# Nanobody design against a Microvirga DUF6894 domain-containing protein

Target sequence: MPRFYIDLRSHFGTTEDPEGVELPDIATAKAEALKIAASLSGNWAHLPPQYSADIRIEIMSEDLRPLLMIPYFEIASSSLESNLLDQQM

Starting nanobody, numbered sequentially along the chain: QVQLVESGGGLVRPGGSLRLSCAASGSDIRYYDMGWYRQAPGKQRELVARISNRGSTDYADSVKGRFTISRDNAKNAVYLQMNSLKPEDTAVYYCNAANAAIPGLEYWGQGTQVTVSS

This is the structural model for those sequences.
């Protein structure tokens, strides 16, 4: 299975994934990245604007080439959708 | 969202050793810079040791050579080995998790008491 590295980036800095994760494809890697983001914070939308403006996830290949970028608005909206599903269950 | 629970504190004689543990849950600590802070009565909370998410360490001058921070991402845990303990090390020790890309994302444990006394 291919290995993906799921990094967090902003103008304040980068949190590089030190281990990576083996997943079957990029679509699965994107879903995993959004799950990781949701576990980091339950309230992305309430981060102060000066901290949130350019937050993004970058999914990297095993060779550390960028494959996909997930922008802040998608992280925030995906986290809200996950919270609603949890409440309904 | 990360919950941090410290353990391993206690009463120890000067020159003794203790090992503090910080068990994390709710999120994978591989995305966090982790640290130990301490607060003695009447003093401000101060940094003791930090370890970055990639393993780089930093220590307060007062503990260099005596304390060692380590992390085990597989166990989702962080440790502080404290050797050659002195009465001035007496404090409540707190575990901290923070993220360099997201400065507002920070979590604290409730603390564990370390008392160094004759």
């Amino acid at each position: 299975m291919p290995r993906f590295y799921i990094d967090l980036r902003s103008h304040f800095g980068t949190t590089e994934d030190p281990e990576g994760v083996e997943l079957p494809d990029i679509a699965t890697a994107k879903a995993e990245a959004l799950k990781i983001a949701a576990s980091l914070s339950g309230n992305w939308a309430h981060l102060p604007p000066q901290y949130s403006a350019d937050i993004r996830i970058e999914i990297m290949s095993e060779d550390l080439r960028p494959l996909l970028m997930i922008p802040y608005f998608e992280i925030a909206s995906s986290s809200l959708e996950s919270n609603l599903l949890d409440q309904q269950m | 969202q990360v919950q941090l629970v410290e353990s391993g504190g206690g009463l120890v004689r000067p020159g003794g050793s203790l090992r503090l543990s910080c068990a994390a849950s709710g999120s994978d600590i591989r995305y966090y810079d982790m640290g130990w802070y301490r607060q003695a009565p009447g003093k401000q909370r101060e940094l003791v040791a930090r370890i970055s998410n990639r393993g780089s360490t930093d220590y307060a001058d007062s503990v260099k050579g005596r304390f060692t921070i380590s992390r085990d991402n597989a166990k989702n845990a962080v440790y502080l080995q404290m050797n050659s303990l002195k009465p001035e090390d007496t404090a409540v020790y707190y575990c901290n998790a923070a993220n360099a890309a997201i400065p507002g994302l920070e979590y604290w444990g409730q603390g564990t008491q370390v008392t160094v006394s004759s």

None of these binders was made or tested, and every structure and binding effect described here is a prediction.

## CDR3 at the target's Leu40 and Leu8–Thr14

The L105S variant scores below the starting design, which remains the parent. In CDR3, Leu105 rests against the target's Leu40 and Ser41, whereas serine touches Asn43 instead. The binder's Arg30 also loses its salt bridge to target Glu19. A small polar side chain is probably a poor partner for Leu40.

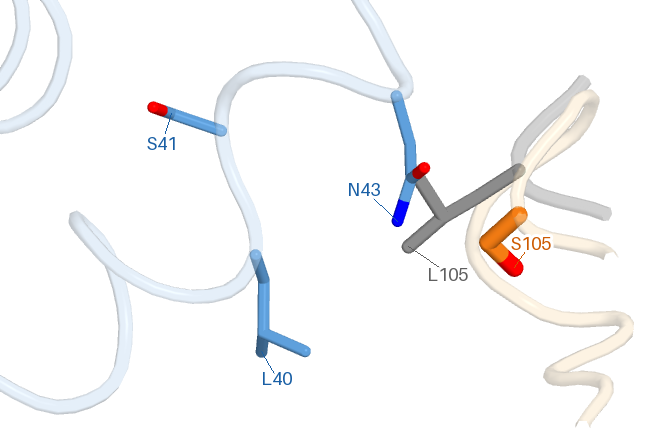
L105S near target Leu40, Ser41 and Asn43, with the old side chain gray, the new one orange and target residues blue. Dashes in these pictures mark polar contacts in a single prediction; the text counts only contacts that most of the models share.

A101L scores level with the parent and is not kept. Ala101 lies against the target's Leu8, Arg9 and Thr14, with its backbone hydrogen-bonded to Ser10. Leucine preserves that bond and reaches target Trp44, but gives up Thr14, while the binder's Ile102 loses touch with target Ile55. The gains and losses may cancel.

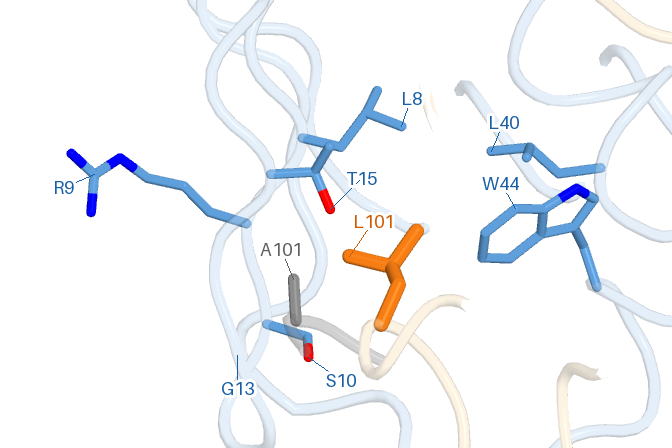
A101L among target Leu8, Arg9, Ser10 and Trp44.

At the same position, A101P scores far below the parent. No reliable complex emerges, so the new contacts are unknown. Proline has no backbone NH and restricts the loop's shape, either of which could upset the alanine's backbone pairing with target Ser10.

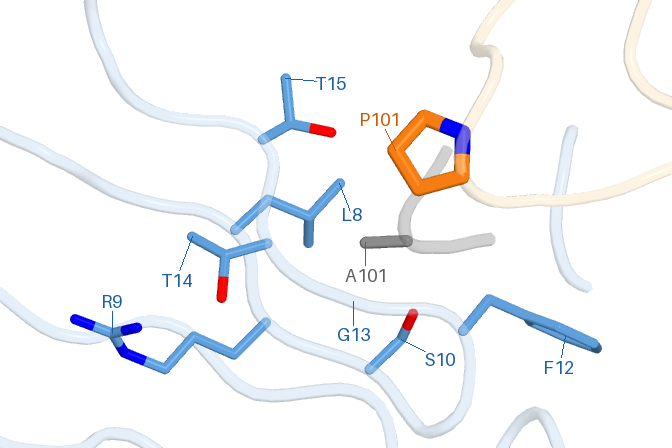
A101P beside target Leu8, Arg9, Ser10 and Thr14.

## CDR1 and the ends of CDR3

Y31P/Y107F is expected to reduce affinity sharply, and the model cannot place this variant with any certainty. In the parent, Tyr31 of CDR1 contacts the target's Thr15, Asp17 and Ile36 and hydrogen-bonds to Asp17 and the Ile6 backbone. Tyr107 of CDR3 bonds to the backbone of target Leu40. Replacing a well-embedded ring with proline is a plausible cause, but the pair does not separate the mutations.

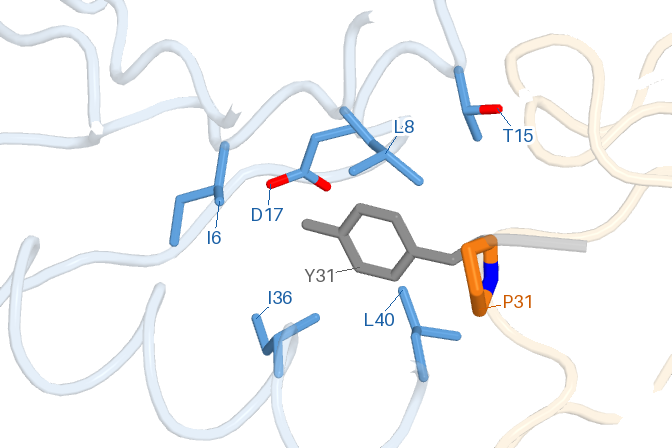
Y31P with target Ile6, Thr15, Asp17 and Ile36.

N99T also scores far below the parent. Asn99, early in CDR3, both hydrogen-bonds to and nestles against target Thr15. Threonine retains a hydrogen bond but loses the close fit, and the binder's Ala101 slips off target Thr14. The shorter, branched side chain may seat the loop differently, although these modest changes do not fully explain so large a drop.

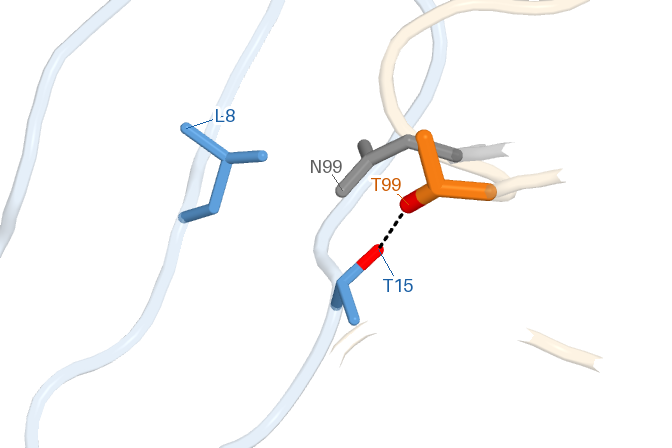
N99T next to target Leu8 and Thr15.

The double mutation S27Q/Y107F scores below the parent. Ser27 in CDR1 touches and hydrogen-bonds to target Ser39, while glutamine keeps only a bond to that residue's backbone. Phe107, lacking a hydroxyl, exchanges the bond to target Leu40 for contact with Asn43. The salt bridge from binder Arg30 to target Glu19 disappears too. Neither mutation can be blamed alone, but Y107F evidently permits a defined complex, adding suspicion to the earlier Y31P.

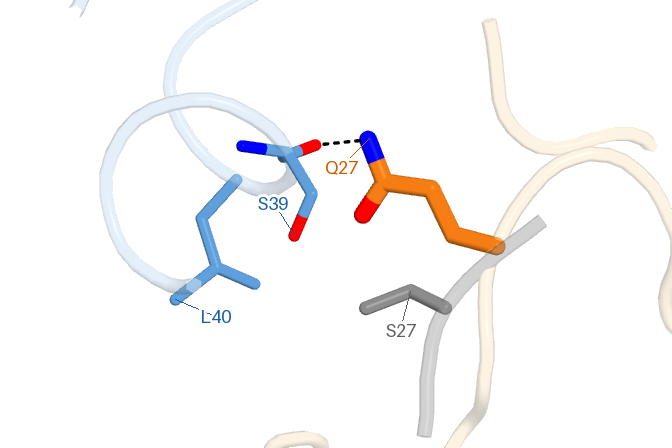
S27Q beside target Ser39 and Leu40.

## CDR3 from tip to base

With I102R, predicted affinity falls steeply and no dependable binding mode is found. Ile102 sits against the target's Trp44 and Ile55. Arginine would bring a long, charged side chain into this nonpolar patch, where the cost of shedding water would probably go unrepaid.

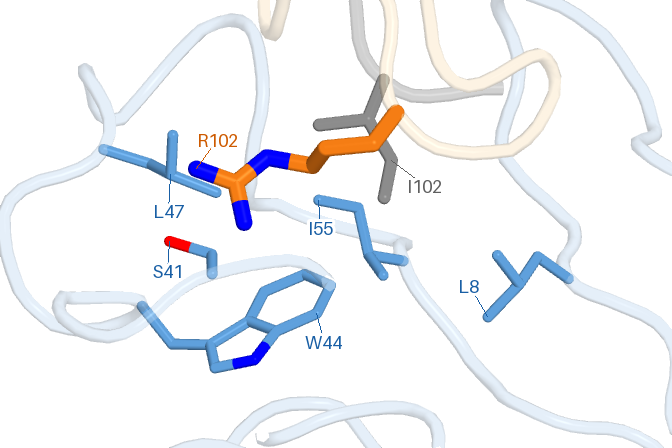
I102R laid onto the parent's pose, near target Leu8, Trp44, Leu47 and Ile55.

Y107K is expected to enhance affinity and becomes the new parent. The tyrosine's hydrogen bond to the target's Leu40 backbone goes, and lysine makes no lasting contact with the target. Elsewhere, binder Tyr31 gains contact with target Leu8, while binder Ser27 and Tyr32 lose their hydrogen bonds to Ser39 and Leu40. The contacts do not explain the gain, though lysine's positive charge may suit this acidic target.

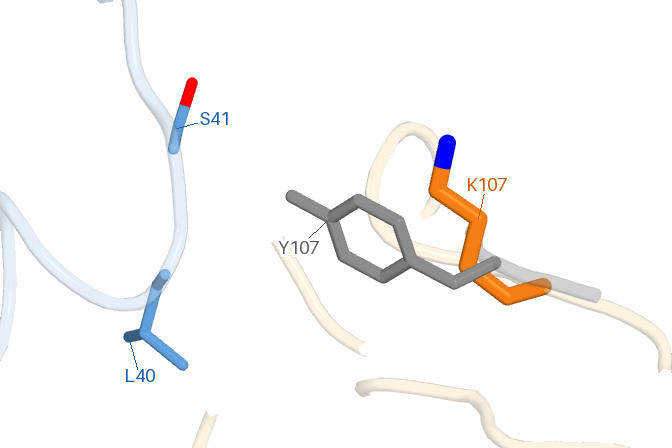
Y107K near target Leu40 and Ser41.

On the Lys107 background, A101L scores below the parent. Here the Ala101 backbone hydrogen-bonds to both Ser10 and Thr15 of the target. Leucine loses these bonds and shifts from target Leu8 and Arg9 toward Phe12 and Gly13, while binder Pro103 loses Phe12. Together with the earlier neutral result, this suggests that extra bulk is tolerated only while the backbone pairing survives.

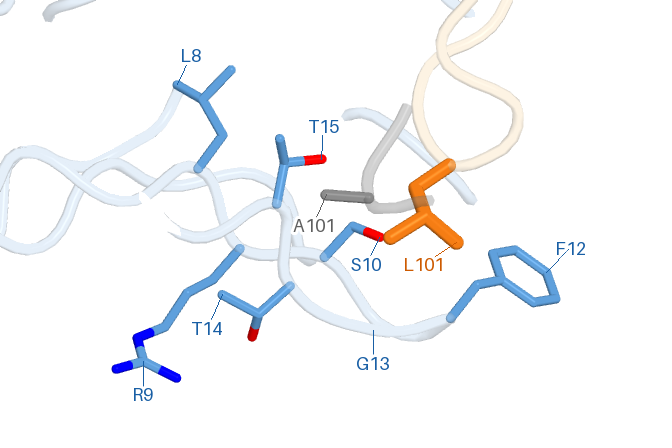
A101L along target Leu8, Ser10, Phe12, Gly13 and Thr15.

A100V/G104L scores above the parent and is carried forward. Ala100 makes a backbone hydrogen bond to target Thr15, whereas valine only grazes the stretch from Phe12 to Thr15. Gly104 has no persistent contact, but leucine reaches target Tyr51. Covering that aromatic ring with a nonpolar side chain is an appealing explanation, yet neither mutation is tried alone, so the credit belongs to the pair.

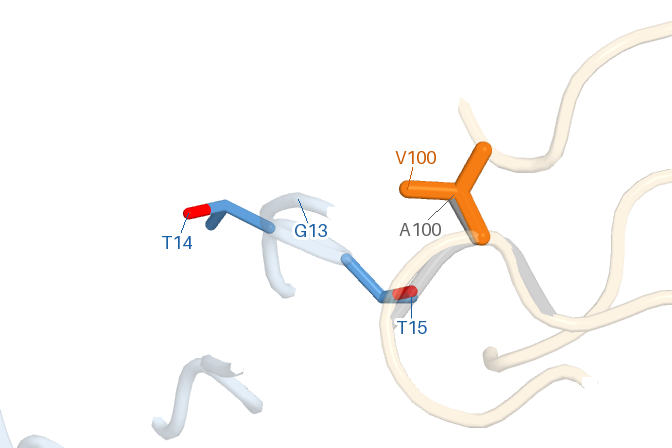
A100V beside target Gly13, Thr14 and Thr15.

A large loss of affinity is predicted for L105R. Leucine's contact with target Leu40 gives way to arginine contacts with Ser41 and Leu47 and a hydrogen bond to the Asn43 backbone. Meanwhile, binder Ala101 loses its hold on target Thr14 and Thr15, and binder Tyr31 leaves Leu8. Like serine, arginine abandons Leu40, and its new contacts seem to come at the expense of the surrounding fit.

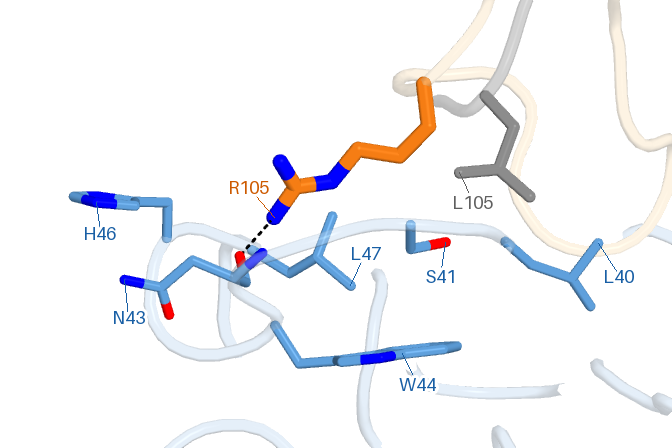
L105R among target Leu40, Ser41, Asn43 and Leu47.

## The aromatic residues of CDR1

Y32F leaves predicted affinity essentially unchanged and is not adopted. Both rings lean on target Leu40. The hydrogen bond that Tyr32 makes in the starting design is already absent from this parent, so removing the hydroxyl appears to cost little.

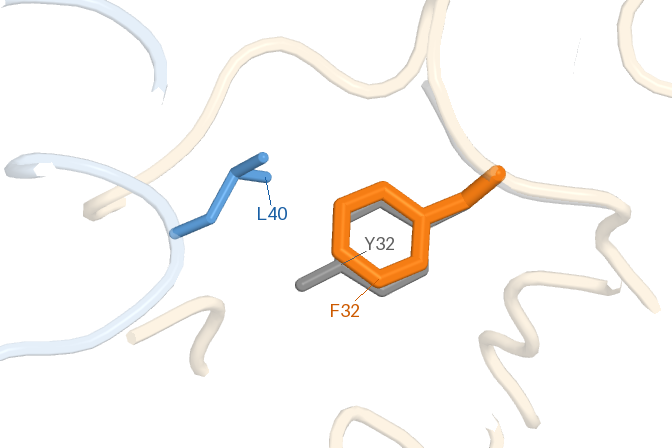
Y32F against target Leu40.

The Y32L variant scores below the parent. Leucine only brushes target Leu40, and a new contact between binder Tyr31 and target Ile6 does not make up the difference. Nonpolar character alone seems insufficient at position 32, where an aromatic ring offers more reach and a broader face.

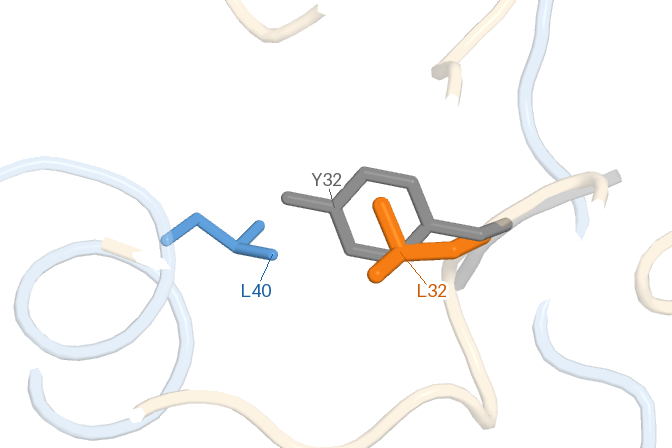
Y32L facing target Leu40.

Y31F scores above the parent and replaces it. Phenylalanine keeps the tyrosine's contacts with target Leu8, Asp17 and Ile36 while giving up the hydrogen bonds to Asp17 and the Ile6 backbone. Binder Ile102 now also reaches target Leu8, and binder Arg30 lies against Glu19. The ring is probably what matters here, and the hydroxyl's bonds may not have repaid the cost of burying it.

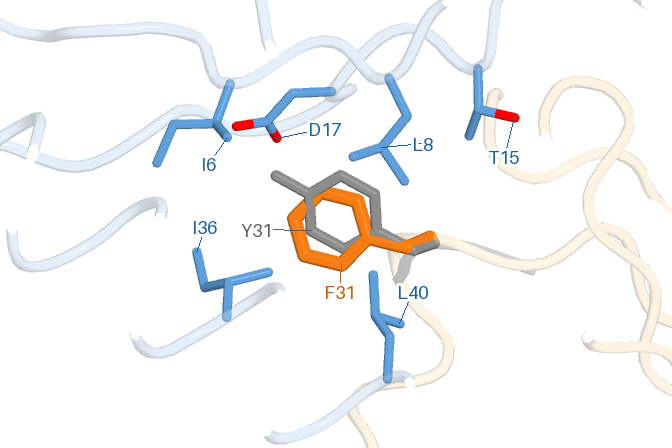
Y31F among target Ile6, Leu8, Asp17 and Ile36.

## Around the target's Asp17, Ser39 and Leu40

S27Y/R30G is expected to reduce affinity greatly, and yields no trustworthy complex. In the parent, Ser27 only skims target Ser39 and Leu40, while Arg30 forms a salt bridge with Asp17 and lies along Pro18 and Glu19. Glycine removes that charge pairing and loosens CDR1, and tyrosine may crowd the target near Ser39. Either or both could be responsible.

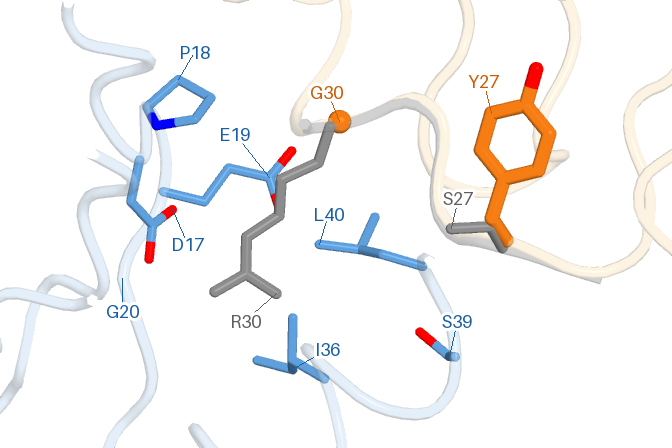
S27Y/R30G laid onto the parent's pose, near target Asp17, Pro18, Glu19, Ser39 and Leu40.

L105V scores about the same as the parent, which is retained. Valine makes only light contact with target Leu40 and Ser41. Binder Ser27 regains its hydrogen bond to target Ser39, while binder Ala101 loses its bond to Thr15. Set beside serine and arginine, this suggests that staying nonpolar matters more at position 105 than fitting tightly against Leu40.

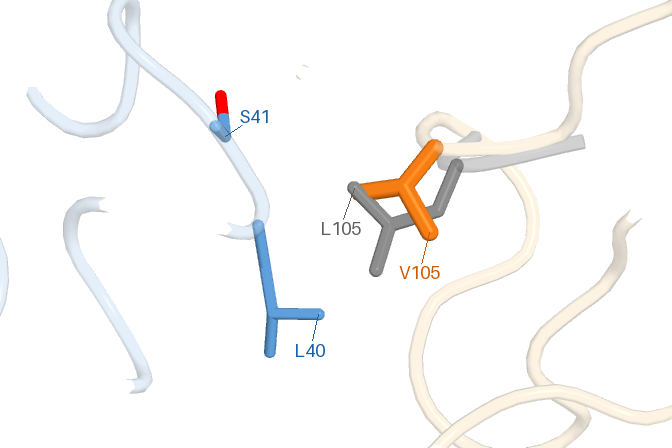
L105V beside target Leu40 and Ser41.

Repeated alongside Phe31, Y32F again makes no appreciable difference to predicted affinity, and Tyr32 stays. The ring still rests on target Leu40. Binder Ser27 gains a bond to the target's Ser39 backbone and binder Val100 meets Gly13, without evident benefit.

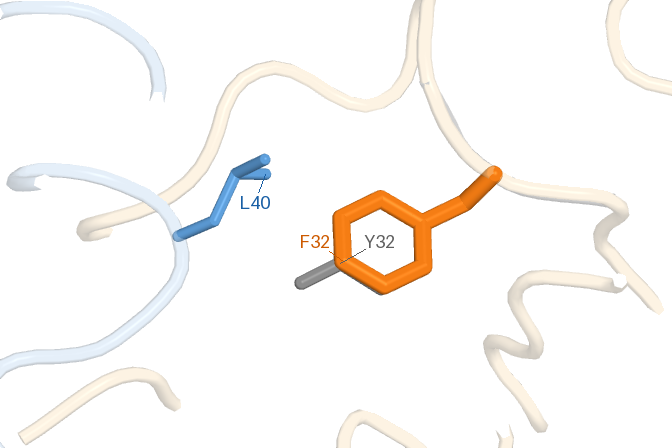
Y32F next to target Leu40.

## What this target wants from a binder

The best design carries Y31F/A100V/G104L/Y107K. It scores far above the starting nanobody, and its interface is modelled with confidence.

Final sequence: QVQLVESGGGLVRPGGSLRLSCAASGSDIRFYDMGWYRQAPGKQRELVARISNRGSTDYADSVKGRFTISRDNAKNAVYLQMNSLKPEDTAVYYCNAANVAIPLLEKWGQGTQVTVSS

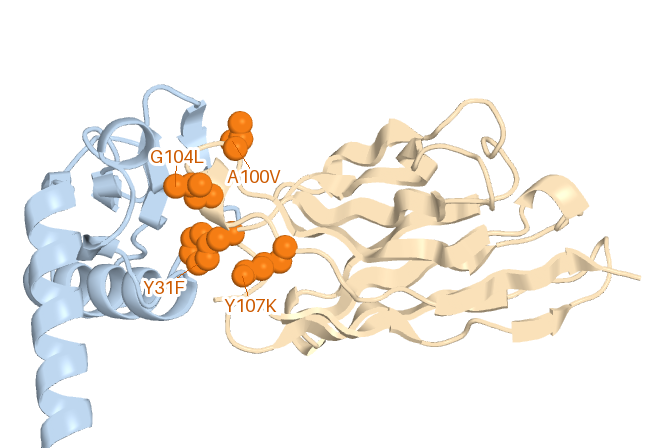
The final complex, with the target pale blue, the binder pale orange and the side chains at Y31F, A100V, G104L and Y107K as orange spheres.

The predictions favor a CDR3 that follows the target's strands closely. That means keeping Asn99 against target Thr15 and a small residue at binder position 101, whose backbone bonds to Ser10 and Thr15. Beyond it, the loop should be nonpolar: Ile102 meets target Leu8, Trp44 and Ile55, Pro103 meets Phe12, and Leu104 meets Leu47 and Tyr51. Leu104 is supported only in combination with Val100. Leucine or valine serves at position 105 near target Leu40, and lysine is preferred to tyrosine at 107 despite making no steady contact.

In CDR1, the predictions favor phenylalanine at 31, against target Leu8 and Ile36, and either tyrosine or phenylalanine at 32, against Leu40. The target's acidic loop is met by salt bridges from binder Arg30 to Asp17 and from Arg54 to Glu16. Binder Asn53, Asn73 and Gln1 add hydrogen bonds to target Glu16, Glu19 and Ser39, respectively. Of these polar residues, only Arg30 is mutated, and never alone.

The changes to avoid are proline at 101, threonine at 99, arginine at 102 or 105, serine at 105 and leucine at 32. Leucine at 101 is neutral at best, and Y31P, R30G and larger residues at 27 are suspect, though seen only in pairs. Hydrogen bonds alone are a poor guide here, since both Y107K and Y31F give them up and still improve predicted affinity.